# Antibody variants against a Flaviflexus dehydrogenase

The target is 3-hydroxyacyl-CoA dehydrogenase from Flaviflexus, possibly a single domain of it: MNNKGEDIEPKDKFPVPPTPKERVSGPLPDPQKIAENIALGAFEVLSGYRSVQQLQRWLEPQLYVELAQRAGVRSRVRAKKSLPARVINSITCEPAEGVCEASVVVWNIDRPRGCAVRLAEHRGRWRAQALDVI

The starting antibody Fv, numbered sequentially along its heavy (H:) and light (L:) chains: VH: QVQLVQSGAEVKKPGASVKVSCKASGYTFTEYLMHWVRQAPGQGLEWIGYIGDPLAPPYYNQKFKNRVTMTRDTSTSTAYMELSRLRSEDTAVYYCARESPQDDIYYFYFDIWGQGTTLTVSS VL: DIQMTQSPSSLSASVGDRVTITCKASQSLDRYGYNLLNWYQQKPGKAPKLLIYAASSLMSGVPSRFSGSGSGTDFTLTISPVQAEDFATYYCQQEALLPETFGAGTKLELK

The two are predicted to dock like this:
């Protein structure tokens, strides 16, 4: 097993600014970048440009199934113009060790779109526990 | 140790179908996308599509959409590509290729390839 | 679709030479701050072998005489110095947009 850690229970109240903490398990990538990339990937999956399985390792299993079901509602891949989408900004907080909550804004074609992402450490890697595309 | 072993050469007539298999070993089959790529004699590489788990429907290059079907059998760790309504232009070597594991979310490549299956379509 | 234009189509070289192969994309391959372009080597009768991913990252076990560079739409594979085992055909591949596409290939021949 290359990863270490357990999911950390999320907070009831949002947002509470976290106190910075040292990581005990080996180095983790920047959670802000991971959240941004998961948000972009989710938009690409929902738009039919990416297989949802390309995100599978980054999503908790229940979230993976949920995203796959949402993508399956779309019956066709549409022609792509103005791709790729890009991140405009994001804001993160770390309410507990190994937990990151992110709000990501993506420019998609002709308008900004929002995505809320909750990340938790799982076996030395970040994984999304929740993903809310607005 | 990781390998993809494909079925043997095929000779078909125009209008027929062919089904090529690709048996995986040495890794957890269900965790990776499988791609199919072909190469006509003396030509370059042409991407056909990919298949993943049942929740992730296959994606086919539009060029082949109505003639190609990709399936897999997880109990035997085998991927299949079937091409129907064959034409002489379908004469090629057909490869399966595993898409890399994503240690980063950002990029993918084909790290393991099958040995290729030669298809000849002639009247 | 993204078209990949690879040049030259063939070239001759001696062992010890420096060779450069180029690949141009019809649209930017930049995604997530990375350039989604891969280089493969193919010898006759064999499947392609990955050399370089993400434009410049050398695959494990590939000799350091291979290097990749470029960004956006313009990419280069450099082999220096060329060795006897490097005579093969080289393909670029983009994965920035479906369908995935390859360059037409560059055949490197012994002079």

Every structure and effect on binding here is a model's computed estimate, not a measurement.

## The heavy chain around target Q54 and R57

The first trial sets H:D103E, in CDR-H3, against the incumbent, the best design so far, and its predicted binding is indistinguishable. H:D103 forms a salt bridge with R57 (residues without a prefix are the target's). Glutamate carries the same charge one carbon farther out, yet finds no steady partner. The pose shifts, and H:Y50 loses its hydrogen bond to the S51 backbone. The contacts do not explain why these losses cost so little. The starting design stays.

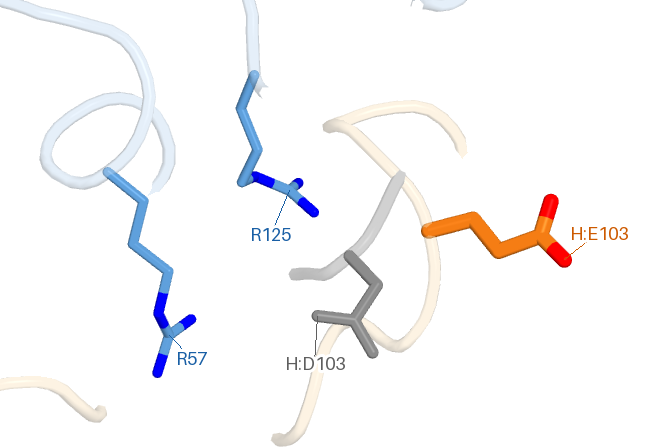
H:D103E near R57 and R125, with the old side chain in gray, the new one in orange and target residues in blue. Each close-up shows one of several predicted models, with close polar atoms joined by dashes; some don't hold up in repeat predictions, and the text doesn't count them.

With H:L33S, in CDR-H1, binding is expected to fall far below the incumbent's. H:L33 rests against loop residue S51 and helix residues Q53 and Q54, whereas the serine variant cannot be placed reliably on the target. Even polar residues offer surface to pack against, and serine is probably too small to cover it.

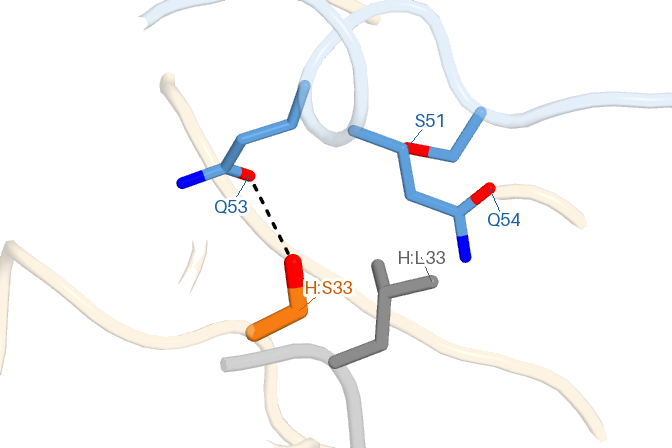
H:L33S with target S51, Q53 and Q54.

For H:L33Y, predicted affinity is flagged as sharply down. Leucine's three neighbours again give way to an uncertain pose. Tyrosine has ample surface, but its rigid ring may crowd the site. Taken with serine, this suggests a need for a medium-sized nonpolar side chain, and leucine is kept.

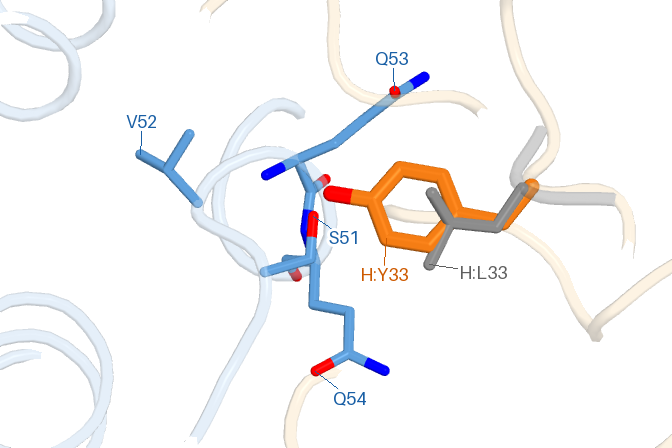
H:L33Y laid onto the earlier design's pose, with target S51, V52, Q53 and Q54.

## The margins of CDR-L3 and CDR-H3

Set against the incumbent, L:L97S in CDR-L3 is predicted to bind far more weakly. L:L97 has no lasting contact with the target, yet the variant has no dependable pose, so direct contacts cannot explain the drop. Leucine may help to support the shape of its loop.

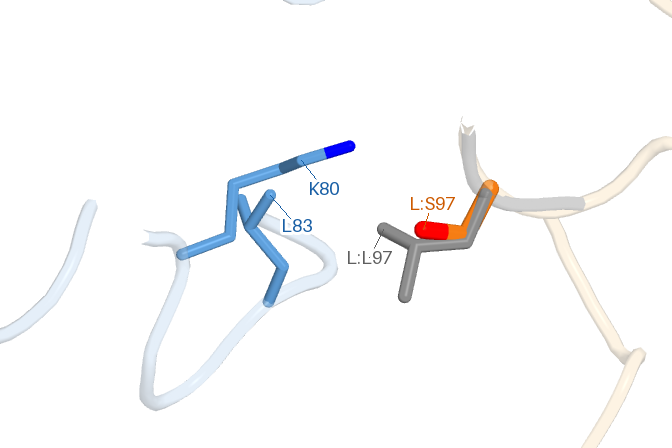
L:L97S laid onto the earlier design's pose, near target K80 and L83.

With L:L97I, binding is expected to stay about level. The pose moves, but isoleucine engages the target no more steadily than leucine, which is retained. The contrast with serine suggests that hydrophobic bulk matters here more than its exact branching.

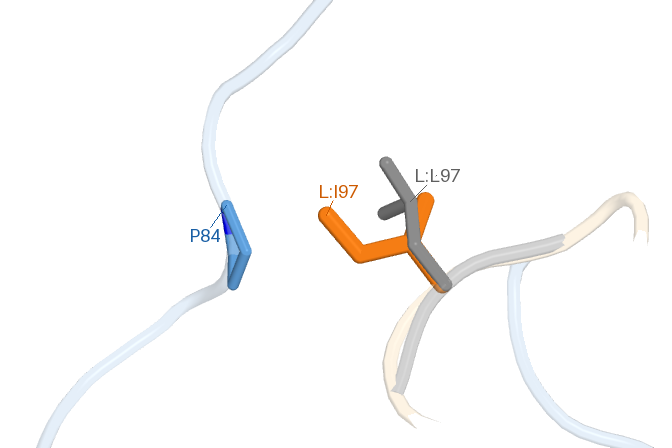
L:L97I near target P84, with the old binder laid onto the new pose.

The affinity prediction for H:D104P, in CDR-H3, reads flat. Aspartate only grazes W58, and proline makes no steady contact. In the shifted pose, L:Q27 meets P84, L:Y32 meets R50 and L:R31 forms a salt bridge with E44. Meanwhile H:D103 loses its bridge to R57 and H:I105 leaves I38. Gains and losses plausibly cancel, and the mutation is not carried forward.

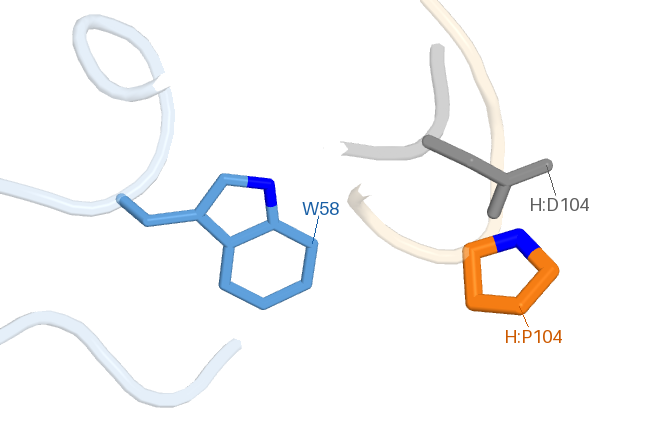
H:D104P beside target W58.

## Facing target Q53 and Q54

Compared with the incumbent, H:D53F in CDR-H2 has far inferior predicted binding. H:D53 lies against Q53, makes a backbone hydrogen bond to it and also hydrogen-bonds to Y64. With phenylalanine, no trustworthy pose emerges. The ring cannot replace aspartate as a hydrogen-bond acceptor, and its bulk may also disturb the close approach to Q53.

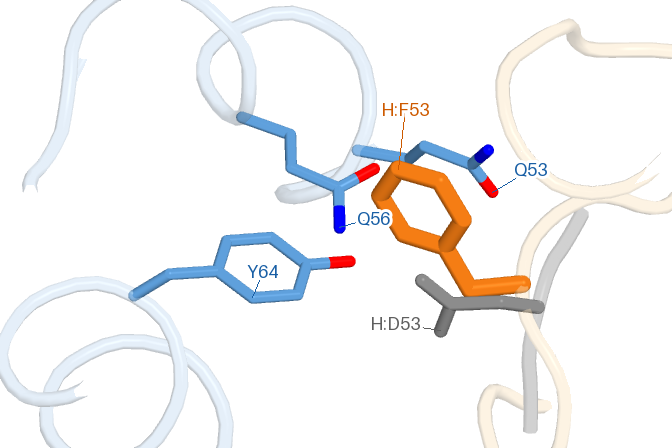
H:D53F laid onto the earlier design's pose, with target Q53, Q56 and Y64.

Once H:F108D is introduced in CDR-H3, binding is expected to decrease steeply. The ring of H:F108 sits against Q54, while the aspartate variant has no well-defined placement. A likely reason is that the mutation removes a broad packing surface and leaves a charge that is costly to shield from water. Phenylalanine stays.

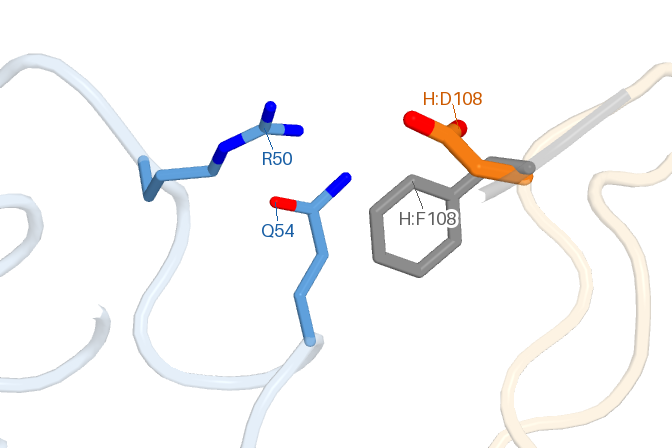
H:F108D laid onto the earlier design's pose, with target R50 and Q54.

For L:E100Y, in CDR-L3, predicted affinity is up. Glutamate has no steady target partner, but the longer tyrosine hydrogen-bonds to Q54, a residue that H:L33, H:E99 and H:F108 already engage. The pose adjusts, bringing L:Y32 against R50 and L:L97 against Y49. The new bond, the added packing and the removal of a charge could each contribute. This variant becomes the incumbent.

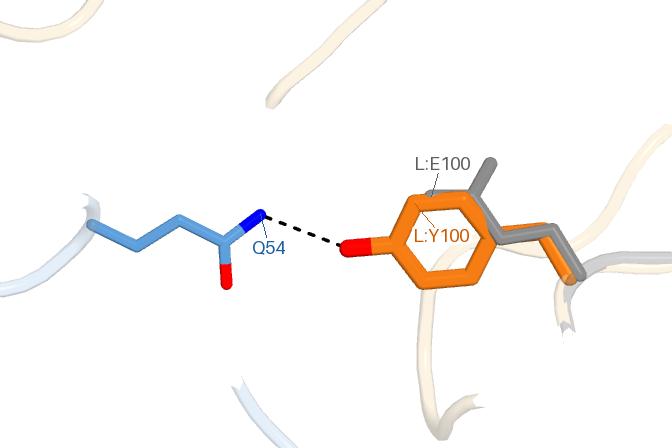
L:E100Y and target Q54, with the old binder laid onto the new pose.

## CDR-H2 and the helix bearing target Y64

Weighed against the new incumbent, H:L55E is modelled as a much weaker binder. H:L55 covers Y64, V65 and A68, a largely hydrophobic patch on one face of a helix. In the altered pose, glutamate touches only A68. That patch offers no countercharge to a carboxylate, which probably compounds the lost packing, and leucine is retained.

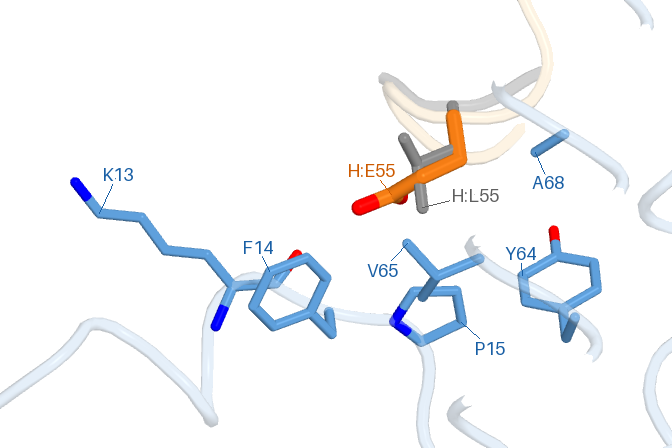
H:L55E with target K13, F14, P15, Y64, V65 and A68.

## The light-chain rim

With L:Y34S, in CDR-L1, binding is expected to remain roughly unchanged. Neither side chain holds a contact with the target. The pose does shift, adding a hydrogen bond from H:Y59 to R78 and a backbone hydrogen bond between H:Q102 and R57. Extra polar contacts need not bring a net gain, since their partners must give up bonds to water. The incumbent stands.

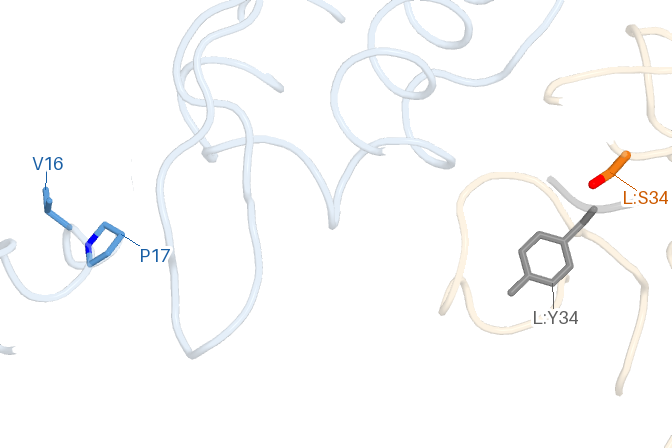
L:Y34S near target V16 and P17.

Predicted affinity for L:E95N, in CDR-L3, registers as flat. Glutamate merely brushes R50, and asparagine has no consistent contact, while a change of pose lets H:D103 form a salt bridge with R125. The charge at L:95 appears dispensable, but removing it offers no advantage, so glutamate stays.

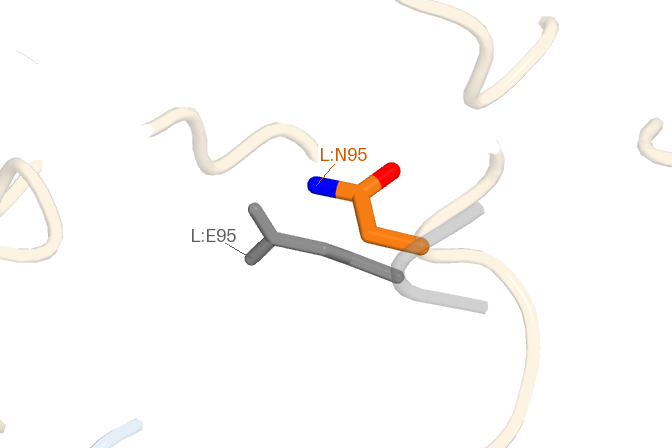
L:E95N, with no target residue close enough to be drawn.

## The heavy chain along the helices bearing target N37, W58 and Y64

When H:I105Q in CDR-H3 is set against the incumbent, its predicted binding is superior. Isoleucine packs against N37, L55 and W58, whereas glutamine only skims W58. As the pose shifts, however, the neighbouring H:Y106 gains contact with L55. One reading is that glutamine, being comfortable in water, yields the hydrophobic surface to an aromatic ring that suits it better. A mutation should therefore be judged by its neighbours' contacts as well as its own. H:I105Q joins L:E100Y in the incumbent.

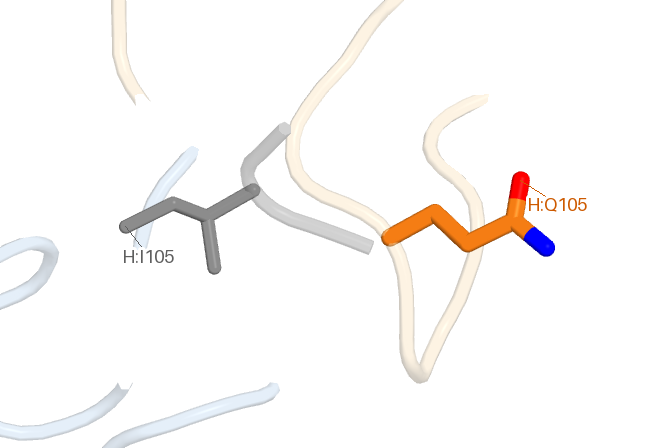
H:I105Q, with the old binder laid onto the new pose and no target residue near enough to be drawn.

When H:F108D is tried on this updated background, binding is again expected to drop heavily. Phenylalanine still lies against Q54, and aspartate still leaves the pose unresolved. The two accepted mutations do not appear to make this ring expendable, even with L:Y100 added as a partner for Q54.

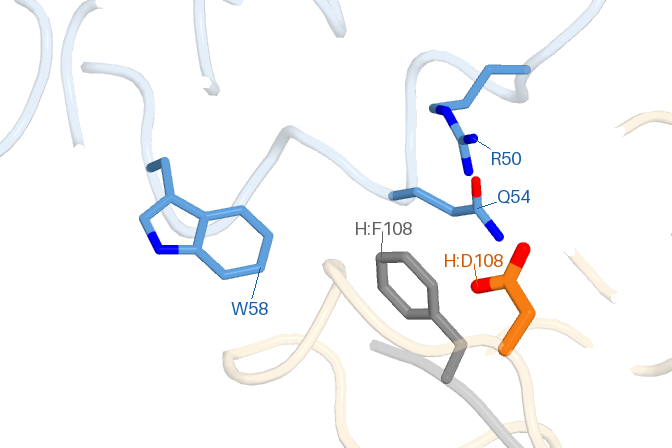
H:F108D laid onto the earlier design's pose, with target R50, Q54 and W58.

For H:D53T, in CDR-H2, the affinity prediction points down. Threonine preserves the packing and backbone hydrogen bond with Q53, but in the shifted pose it loses both the packing and the hydrogen bond that aspartate makes with Y64. The penalty is milder than phenylalanine's on the starting design. This suggests that a small side chain suffices for Q53, while the carboxylate is better at holding Y64. Aspartate is kept.

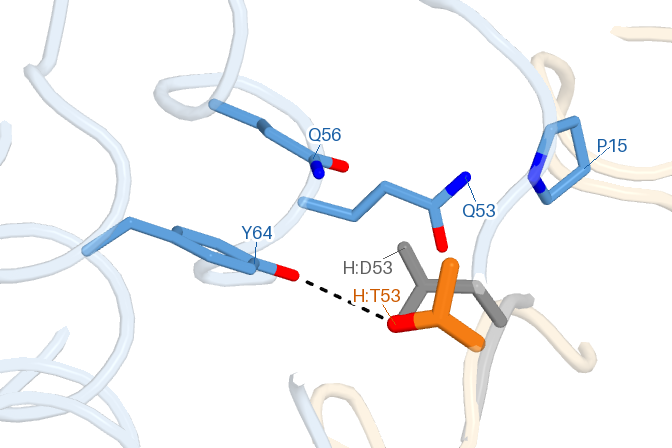
H:D53T with target P15, Q53, Q56 and Y64.

With H:Y106F, in CDR-H3, binding is expected to increase over the incumbent's. Both rings contact N37, L55 and W58, and they differ only by a hydroxyl. Tyrosine makes no hydrogen bond to the target here, so removing that group may spare the cost of burying it beside nonpolar side chains. Elsewhere, L:Y32 gains packing against E44 and a hydrogen bond to the G41 backbone, which may also help, while L:R31 leaves P84. The mutation is carried forward.

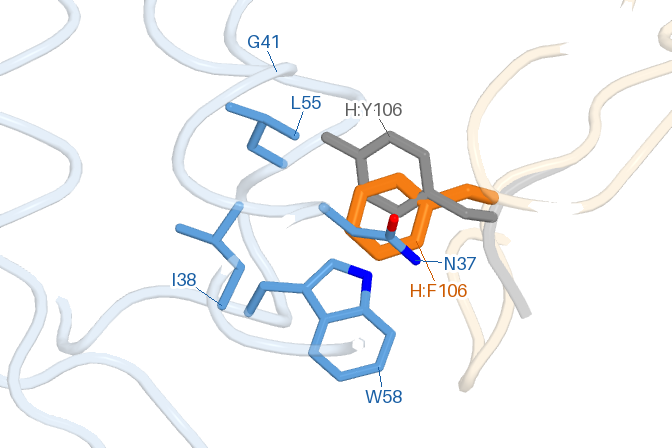
H:Y106F with target N37, I38, G41, L55 and W58.

## The whole interface

The best design overall combines L:E100Y, H:I105Q and H:Y106F. Its interface is modelled with confidence, and it is predicted to bind far better than the start.

Its sequence is: VH: QVQLVQSGAEVKKPGASVKVSCKASGYTFTEYLMHWVRQAPGQGLEWIGYIGDPLAPPYYNQKFKNRVTMTRDTSTSTAYMELSRLRSEDTAVYYCARESPQDDQFYFYFDIWGQGTTLTVSS VL: DIQMTQSPSSLSASVGDRVTITCKASQSLDRYGYNLLNWYQQKPGKAPKLLIYAASSLMSGVPSRFSGSGSGTDFTLTISPVQAEDFATYYCQQEALLPYTFGAGTKLELK

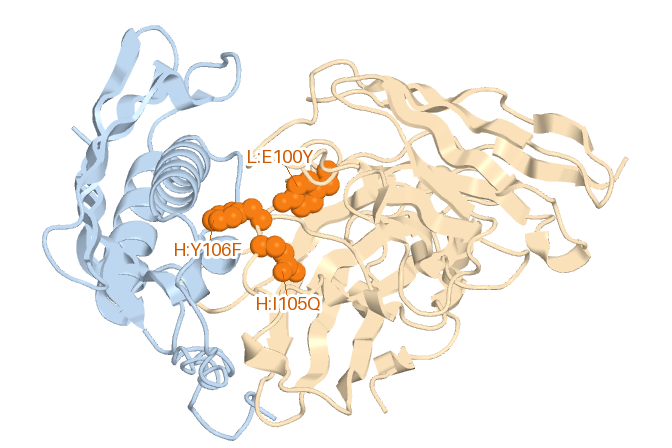
The final complex, with the target in pale blue, the binder in pale orange and the side chains that differ from the start as orange spheres.

The predictions favor a binder that closely surrounds Q53 and Q54. That means medium-sized aliphatic packing from H:L33, an aromatic ring at H:108, and hydrogen bonds to Q54 from H:E99 and L:Y100. Beside this centre, a compact aspartate at H:53 links Q53 with Y64, and leucine at H:55 covers Y64, V65 and A68. At L55 and W58, the preferred arrangement is phenylalanine at H:106 next to a polar glutamine at H:105. On the light chain, L:97 appears to need hydrophobic bulk, and L:Y32 engages N37, E44 and R50, although no trial tests it.

The predictions disfavor acidic residues at the packing positions H:55 and H:108, large rings at H:33 and H:53, and serine in place of leucine at H:33 or L:97. The mutations tried at H:103, H:104, L:34 and L:95 rearrange contacts with little predicted effect, so a new salt bridge or hydrogen bond alone is weak grounds for expecting tighter binding.